# Designing a nanobody against a bacterial nucleotidyltransferase domain

An aspartate on a β-strand marked this site, with further acidic residues, leucines and a polar loop around it. The target was a bacterial polymerase beta nucleotidyltransferase domain-containing protein.

Target sequence: MKYGLPINTLVKIQNVFAQHPEVEQVLLYGSRAKGNYKPGSDIDLTILGSDANEQLLSLLLTQLDDLNTPYLMDVSLYSQIDSVDLKKHIDNYGQVFYSRSLK

Starting nanobody: QVQLQESGGGTVQPGGSLKLSCSAAPEIFSDNNALGWFRQAPGQEREFVAGIKLATNRAYYADSVKGRFTISRDNAMNAVYLQMNSVKAEDTAVYYCAAATDFSMSRRLEDYDYWGQGTQVTVSS

Predicted structure:
Amino acid sequence: MKYGLPINTLVKIQNVFAQHPEVEQVLLYGSRAKGNYKPGSDIDLTILGSDANEQLLSLLLTQLDDLNTPYLMDVSLYSQIDSVDLKKHIDNYGQVFYSRSLK
Amino acid sequence: QVQLQESGGGTVQPGGSLKLSCSAAPEIFSDNNALGWFRQAPGQEREFVAGIKLATNRAYYADSVKGRFTISRDNAMNAVYLQMNSVKAEDTAVYYCAAATDFSMSRRLEDYDYWGQGTQVTVSS
Repeated sequence: MKYGLPINTLVKIQNVFAQHPEVEQVLLYGSRAKGNYKPGSDIDLTILGSDANEQLLSLLLTQLDDLNTPYLMDVSLYSQIDSVDLKKHIDNYGQVFYSRSLK
Repeated sequence: QVQLQESGGGTVQPGGSLKLSCSAAPEIFSDNNALGWFRQAPGQEREFVAGIKLATNRAYYADSVKGRFTISRDNAMNAVYLQMNSVKAEDTAVYYCAAATDFSMSRRLEDYDYWGQGTQVTVSS
């Protein structure tokens, strides 16, 4: 268990991101990043990457949904977040969920 | 003081429409929070209907209401709305507004920190 999630669930989600080189980094935020999550809490993710755009996000949402996890997922592009409070929360509590491997 | 206040309940015919409102205190209607609707029919457990995360504007729906109900927000009024279309007898319930904190949302009622008093919706011929 990490962030209150089974390790196999984490790996499945990370493998979706790994298929897309535009995804440079993914940050986990919300209650699971703060450690005050509940069993039913959603998974809050935001994507960093200069080439990540809304078309990529739409594809990722479809692929993540196809995993059939029991969790609600909220996935966004960090560059598209307008909320000052959300950006502050991510900057203060965000955890690196996925980083692209450079070889 | 009053944190969440529902309104707009009433009697509606099957196949009809009704719009519920939830007015939130300014400290509750913030990007930190998600607002949602639950309902409870007599003798049943309170169940998730719809929710919206204010920071991202992302909406979520129970399978039983997808395509019929729409949740929306009104920043000027510090309110969320539940537009109920194509209503069925099974939609008869007390509808509750609820709020969750820390940029999180859930289908579980135990995960919500603030609750309204409820508004009755009755679907009858």

Numbering runs sequentially along each chain rather than by an antibody scheme. That aspartate, target D74, initially faced K53, T56 and R58 of the binder's CDR2. Each round mutated the parent, meaning the best binder so far. All structures and effects on binding came from computation, and none was measured.

## Round 1: M105H

M105 in CDR3 hydrogen-bonded through its backbone to target D42. Histidine was predicted to be tolerated, and the parent stayed. H105 only grazed target D42 and D44, and binder T56 and S106 lost hydrogen bonds, so the contacts did not explain the tolerance.

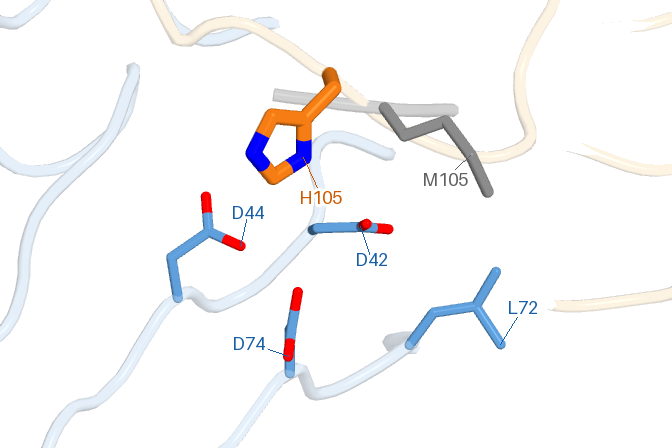
M105H, with the old side chain gray, the new one orange, and target D42, D44, L72 and D74 blue. Here and below, any dashes link polar atoms that lie close in one sampled model; the text follows the consensus of the predictions, so the two can differ.

## Round 2: Y60H+F103Y

Y60 in CDR2 rested on target L72, and F103 in CDR3 on the target's helical L86 and H89. The pair was predicted to be harmless but was not kept. H60 still met L72, while Y103 lay against target G30 and H89. Similar rings probably served similar roles.

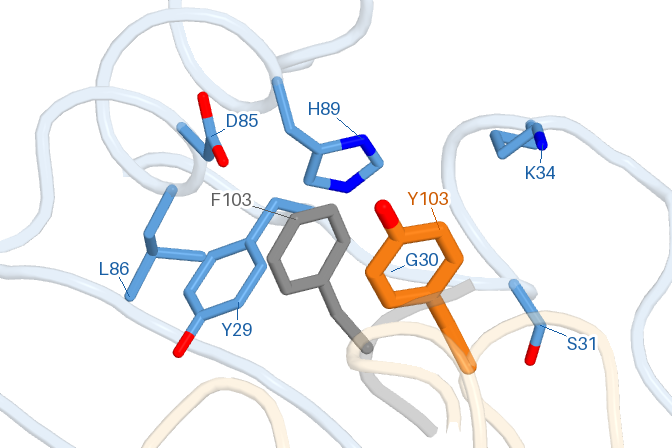
F103Y among target G30, D85, L86 and H89.

## Round 3: R107S

R107 in CDR3 leaned on L72 in a target loop. The serine variant was predicted to bind worse. It could not be placed reliably, but serine was plausibly too short to cover the leucine as arginine had.

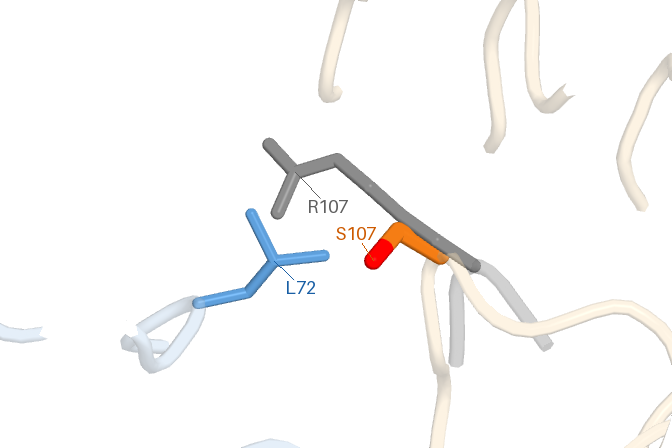
R107S beside target L72.

## Round 4: R58P+S106V

R58 lay against target D74, and S106 in CDR3 hydrogen-bonded to the backbone of target G40. Together the mutations were predicted to be severely damaging, and no trustworthy complex emerged. Proline may have distorted CDR2, while valine lacks serine's hydroxyl; either could have been responsible.

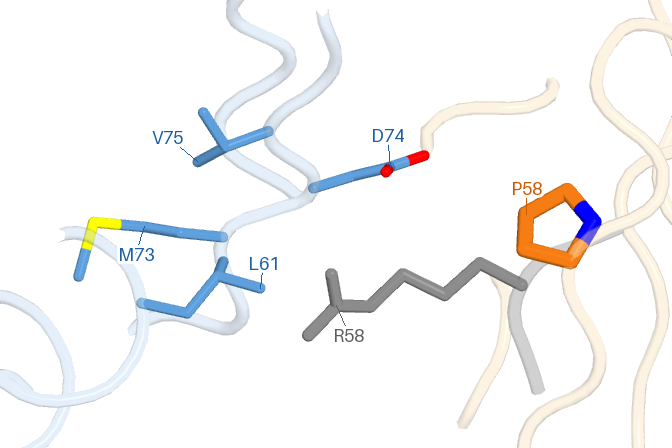
R58P near target M73, D74 and V75.

## Round 5: R58M+D102M

R58 touched target D74, while D102 in CDR3 formed a salt bridge with target K34 and a hydrogen bond with target N36. The double mutation was predicted to be harmful. Its binding geometry remained uncertain, although removing charges that complemented the target offered a possible reason.

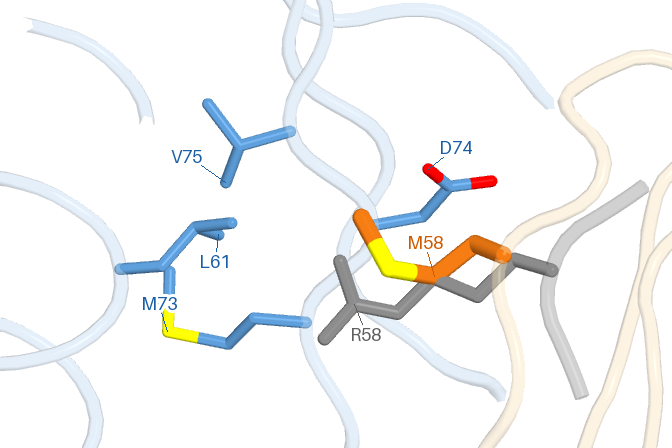
R58M with target L61, M73, D74 and V75.

## Round 6: Y60H

The binder tyrosine resting on target L72 was now mutated alone. The variant was predicted to bind about as well as the parent, which was retained. Histidine preserved the contact, suggesting that the tyrosine hydroxyl contributed little.

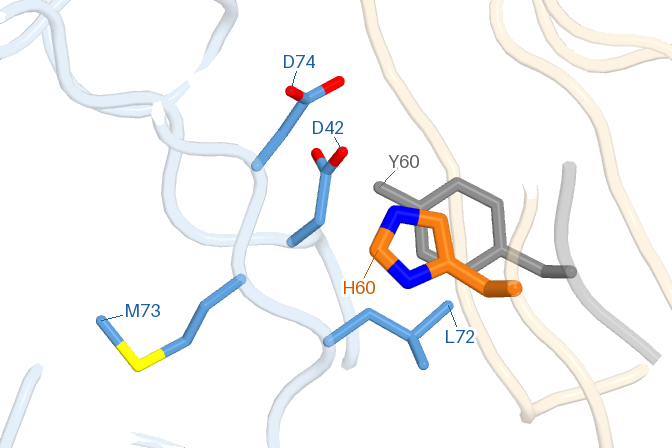
Y60H near target D42, L72 and M73.

## Round 7: R58M+D111G

R58 contacted target D74, and D111 in CDR3 sat against target K38. This combination was predicted to be tolerated, without displacing the parent. M58 only brushed D74, G111 skimmed target K38 and P39, and binder T56 lost its hydrogen bond to D74. These contacts seemed dispensable here, making D102M the likelier culprit in round 5.

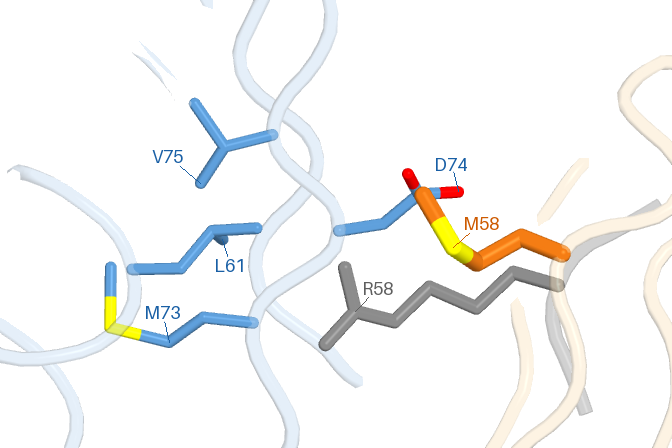
R58M beside target D74 and its neighbours M73 and V75.

## Round 8: Y60L

Leucine replaced the binder tyrosine that met target L72. The swap was predicted to be harmless and was not carried forward. L60 also lay against L72, so this contact apparently needed no aromatic ring.

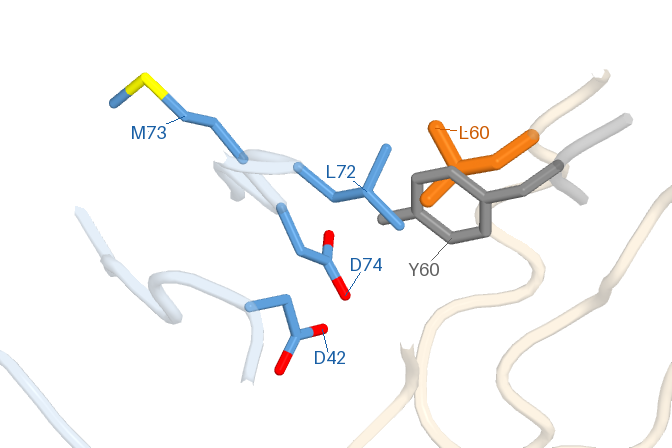
Y60L alongside target L72, M73 and D74.

## Round 9: A55R+D102Y

A55 in CDR2 nestled against target L86, and D102 engaged target K34 and N36. The mutant was predicted to bind worse, with no dependable placement. Arginine may have crowded the leucine, or tyrosine may have cost the salt bridge.

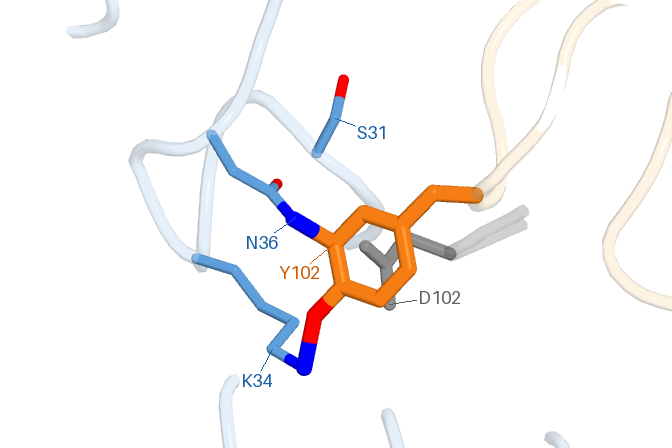
D102Y near target S31, K34 and N36.

## Round 10: N33Y+T56R

N33 in CDR1 had no consistent target contact, whereas T56 touched and hydrogen-bonded to target D74. This design was predicted to bind far better and became the parent.

R56 formed a salt bridge with D74 and lay along target S76 and L86, while Y33 found no steady partner. Binder D102 settled against target S31, and binder K53 packed less closely on D74. Arginine's charge and reach probably suited a position between the acidic strand and the helix, though an indirect contribution from Y33 remained possible.

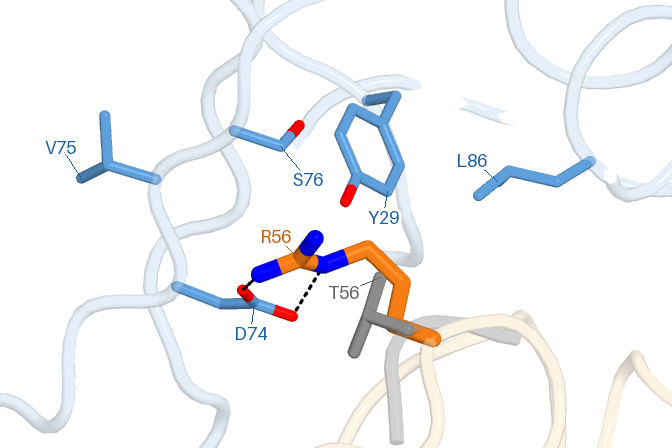
T56R among target D74, S76 and L86.

## Round 11: A34V+R56T

A34 in CDR1 lacked a stable target contact, and R56 spanned target D74, S76 and L86. The pair was predicted to be damaging. T56 offered only a hydrogen bond to D74, and V34 found no lasting partner. Binder R58 gained a salt bridge to D74, evidently without compensating. Since Y33 remained, the result supported a role for R56, although A34V could also have mattered.

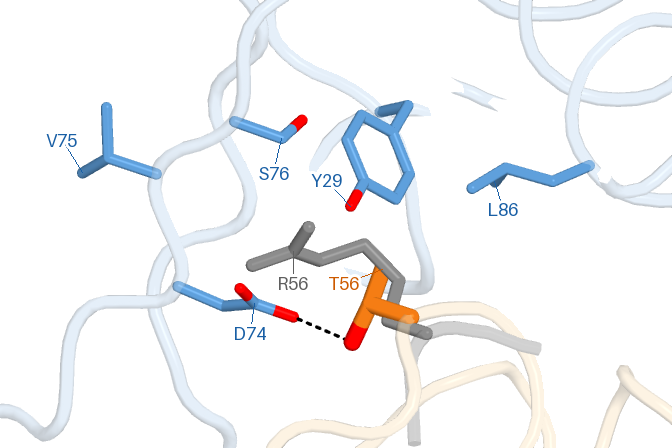
R56T with target D74, S76 and L86.

## Round 12: R56Q+D102V

R56 paired with target D74, while D102 held target S31, K34 and N36. Replacing both was predicted to be very harmful. Q56 hydrogen-bonded to target Y29 and D74 and still touched L86, but V102 merely grazed target D44. Binder S104 also lost its hydrogen bonds to S31. Neutral contacts apparently could not replace the salt bridges and the surrounding polar network.

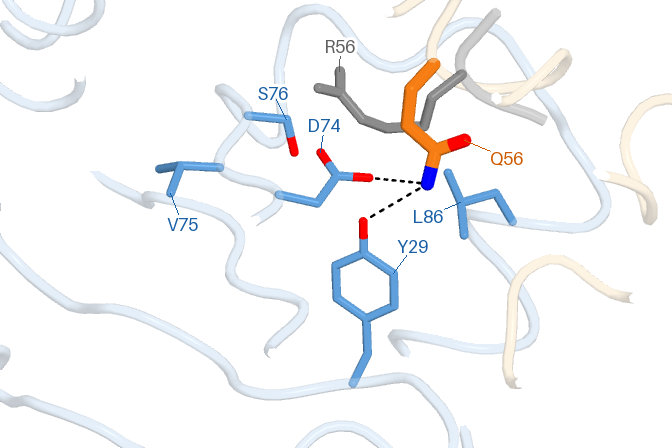
R56Q near target Y29, D74 and L86.

## Round 13: F103R

F103 lay against D85, L86 and H89 on the target helix. With arginine there, the nanobody was predicted to bind worse. R103 made only glancing contact with target D42, L86 and H89, and binder D31 and A55 lost their respective contacts with target S83 and L86. Despite the nearby acid, this patch seemed to prefer an aromatic ring to a positive charge.

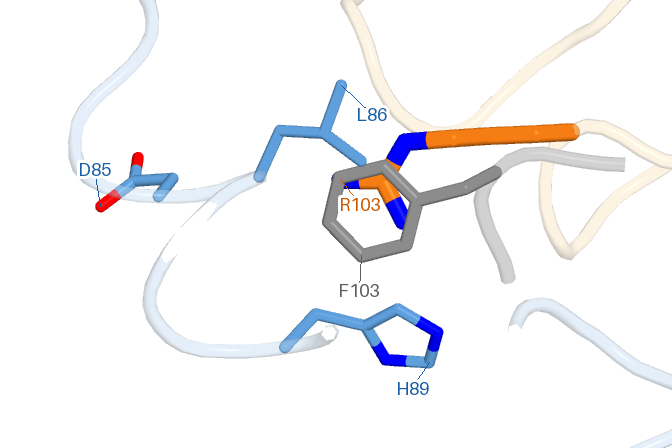
F103R beside target D85, L86 and H89.

## Round 14: R56T+S104H

R56 bridged to target D74, and S104 in CDR3 hydrogen-bonded to the backbone and side chain of target S31. The variant was predicted to bind far worse. T56 hydrogen-bonded to D74, H104 turned to target S41, and binder D102 lost its packing against target S31 and K34. The drop exceeded that of round 11, which also included R56T, suggesting that histidine fitted poorly in the small serine's place.

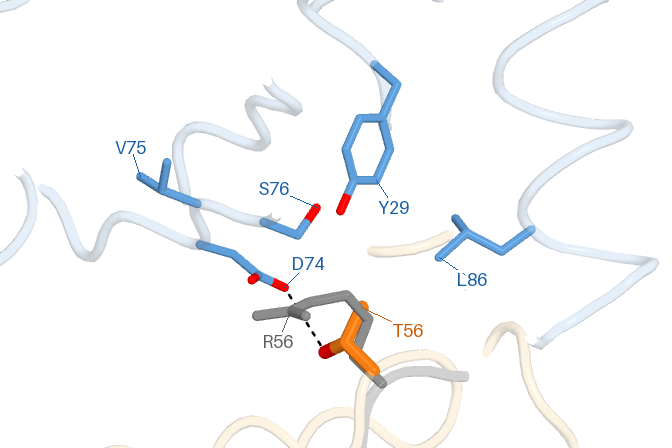
R56T amid target Y29, D74, V75 and S76.

## Round 15: M105F+L109R

In CDR3, M105 bonded through its backbone to target D42, and L109 had no persistent target contact. The combination was predicted to be advantageous, and it became the parent.

F105 kept the backbone bonds and added packing against target L72, whereas R109 made no steady contact. Binder R58 gained a salt bridge to target D74 as R56 left target S76. Covering the leucine with a nonpolar ring, which histidine had not achieved in round 1, was a plausible benefit, but neither mutation was tested alone.

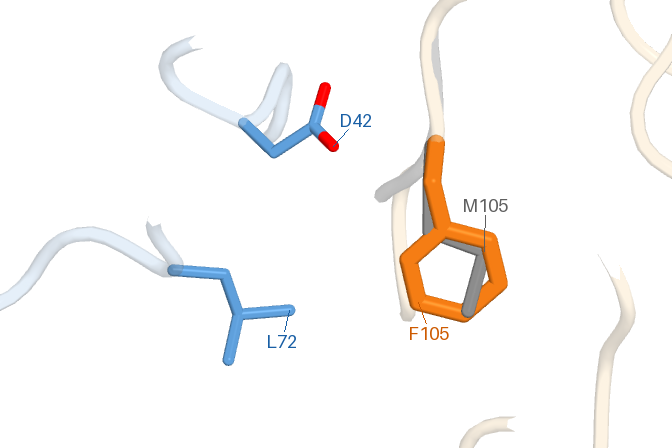
M105F with target D42 and L72.

## Round 16: D102H+D111L

D102 engaged target S31, K34 and N36, while D111 touched target K38 and hydrogen-bonded to the backbone of target G40. These mutations were predicted to be highly damaging. H102 scarcely reached S31 and K34, and L111 rested on K38 and G40 without the hydrogen bond. The earlier tolerance of D111G, albeit in another parent, pointed to the loss of D102 as the larger problem.

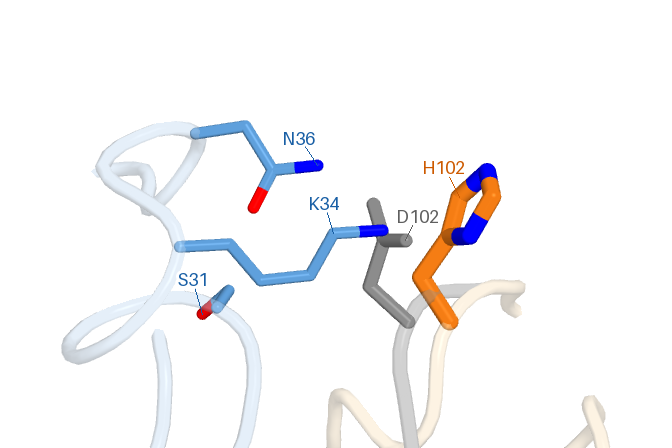
D102H beside target S31, K34 and N36.

## Round 17: R107S

R107 still leaned on target L72 in this parent. As in round 3, serine was predicted to be harmful. S107 only brushed target G40 and L72, and binder R56 lost its packing against target D74. A long side chain therefore seemed useful at 107 even with F105 also touching the leucine.

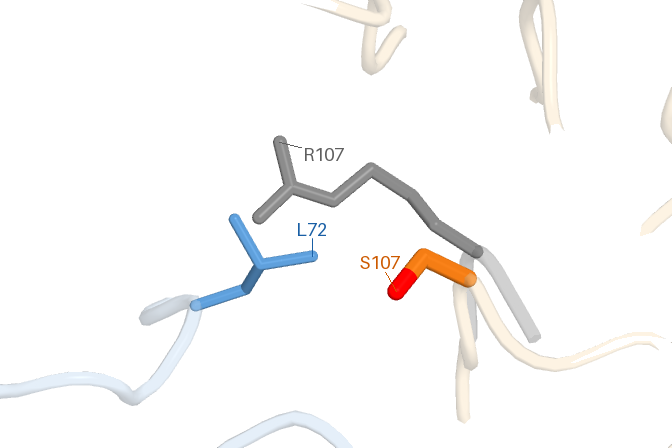
R107S next to target L72.

## Round 18: R56K+S106D

R56 contacted target D74 and L86, and S106 hydrogen-bonded to the backbone of target G40. This mutant was predicted to bind much worse and yielded no reliable arrangement. Lysine kept the charge but lacked arginine's broad guanidinium group, while the new aspartate may have been repelled by target D42. The effects could not be separated.

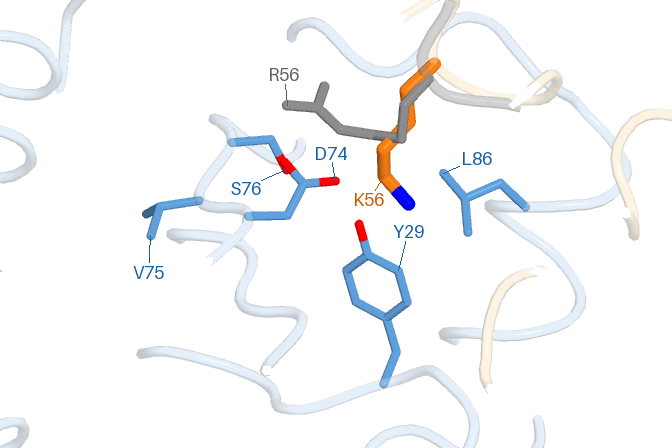
R56K, laid onto the earlier design's pose, near target D74, S76 and L86.

## Round 19: A100L

A100 in CDR3 had no regular contact with the target. Leucine was predicted to be helpful and was kept. L100 only grazed target K38, so direct contacts hardly explained the gain; it may have supported the shape of CDR3.

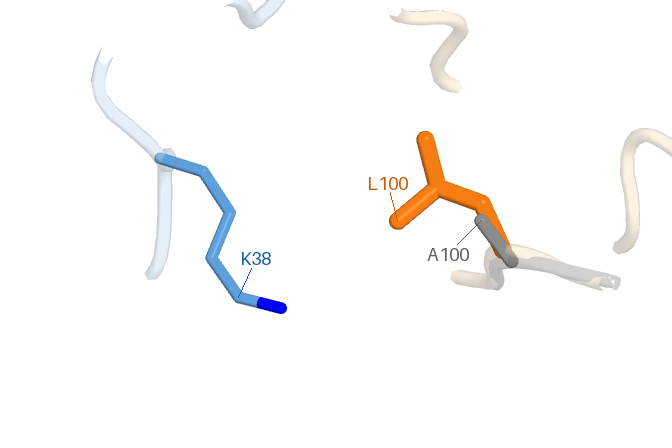
A100L near target K38.

## The final design

The best design carried N33Y+T56R+A100L+M105F+L109R. It was predicted to bind far better than the start, with a confidently modelled interface.

Final sequence: QVQLQESGGGTVQPGGSLKLSCSAAPEIFSDNYALGWFRQAPGQEREFVAGIKLARNRAYYADSVKGRFTISRDNAMNAVYLQMNSVKAEDTAVYYCAALTDFSFSRRREDYDYWGQGTQVTVSS

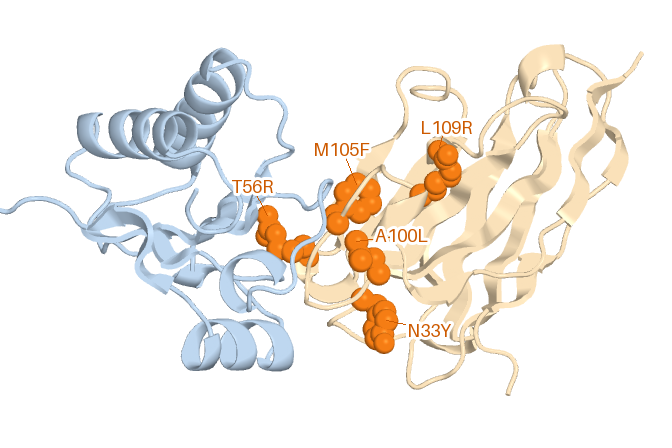
The final complex, with the target pale blue, the binder pale orange, and side chains that differ from the start as orange spheres.

## What the target wanted

In CDR2, the predictions favored positive charge facing the target's acids. Arginine was preferred at binder position 56, where it reached both target D74 and L86. Binder K53, never mutated, bridged target D42, D44 and D74, while position 60 accepted histidine or leucine.

In CDR3, they favored aspartate at 102 for target S31, K34 and N36, and small hydrogen-bonding serines at 104 and 106 for target S31 and G40. An aromatic ring at 103 suited the target helix, phenylalanine at 105 and arginine at 107 covered target L72, and leucine was preferred to alanine at 100.

The clearest mutations to avoid were F103R and R107S. Every variant that replaced binder R56, D102, S104 or S106 was also predicted to bind worse, although that evidence came entirely from paired mutations.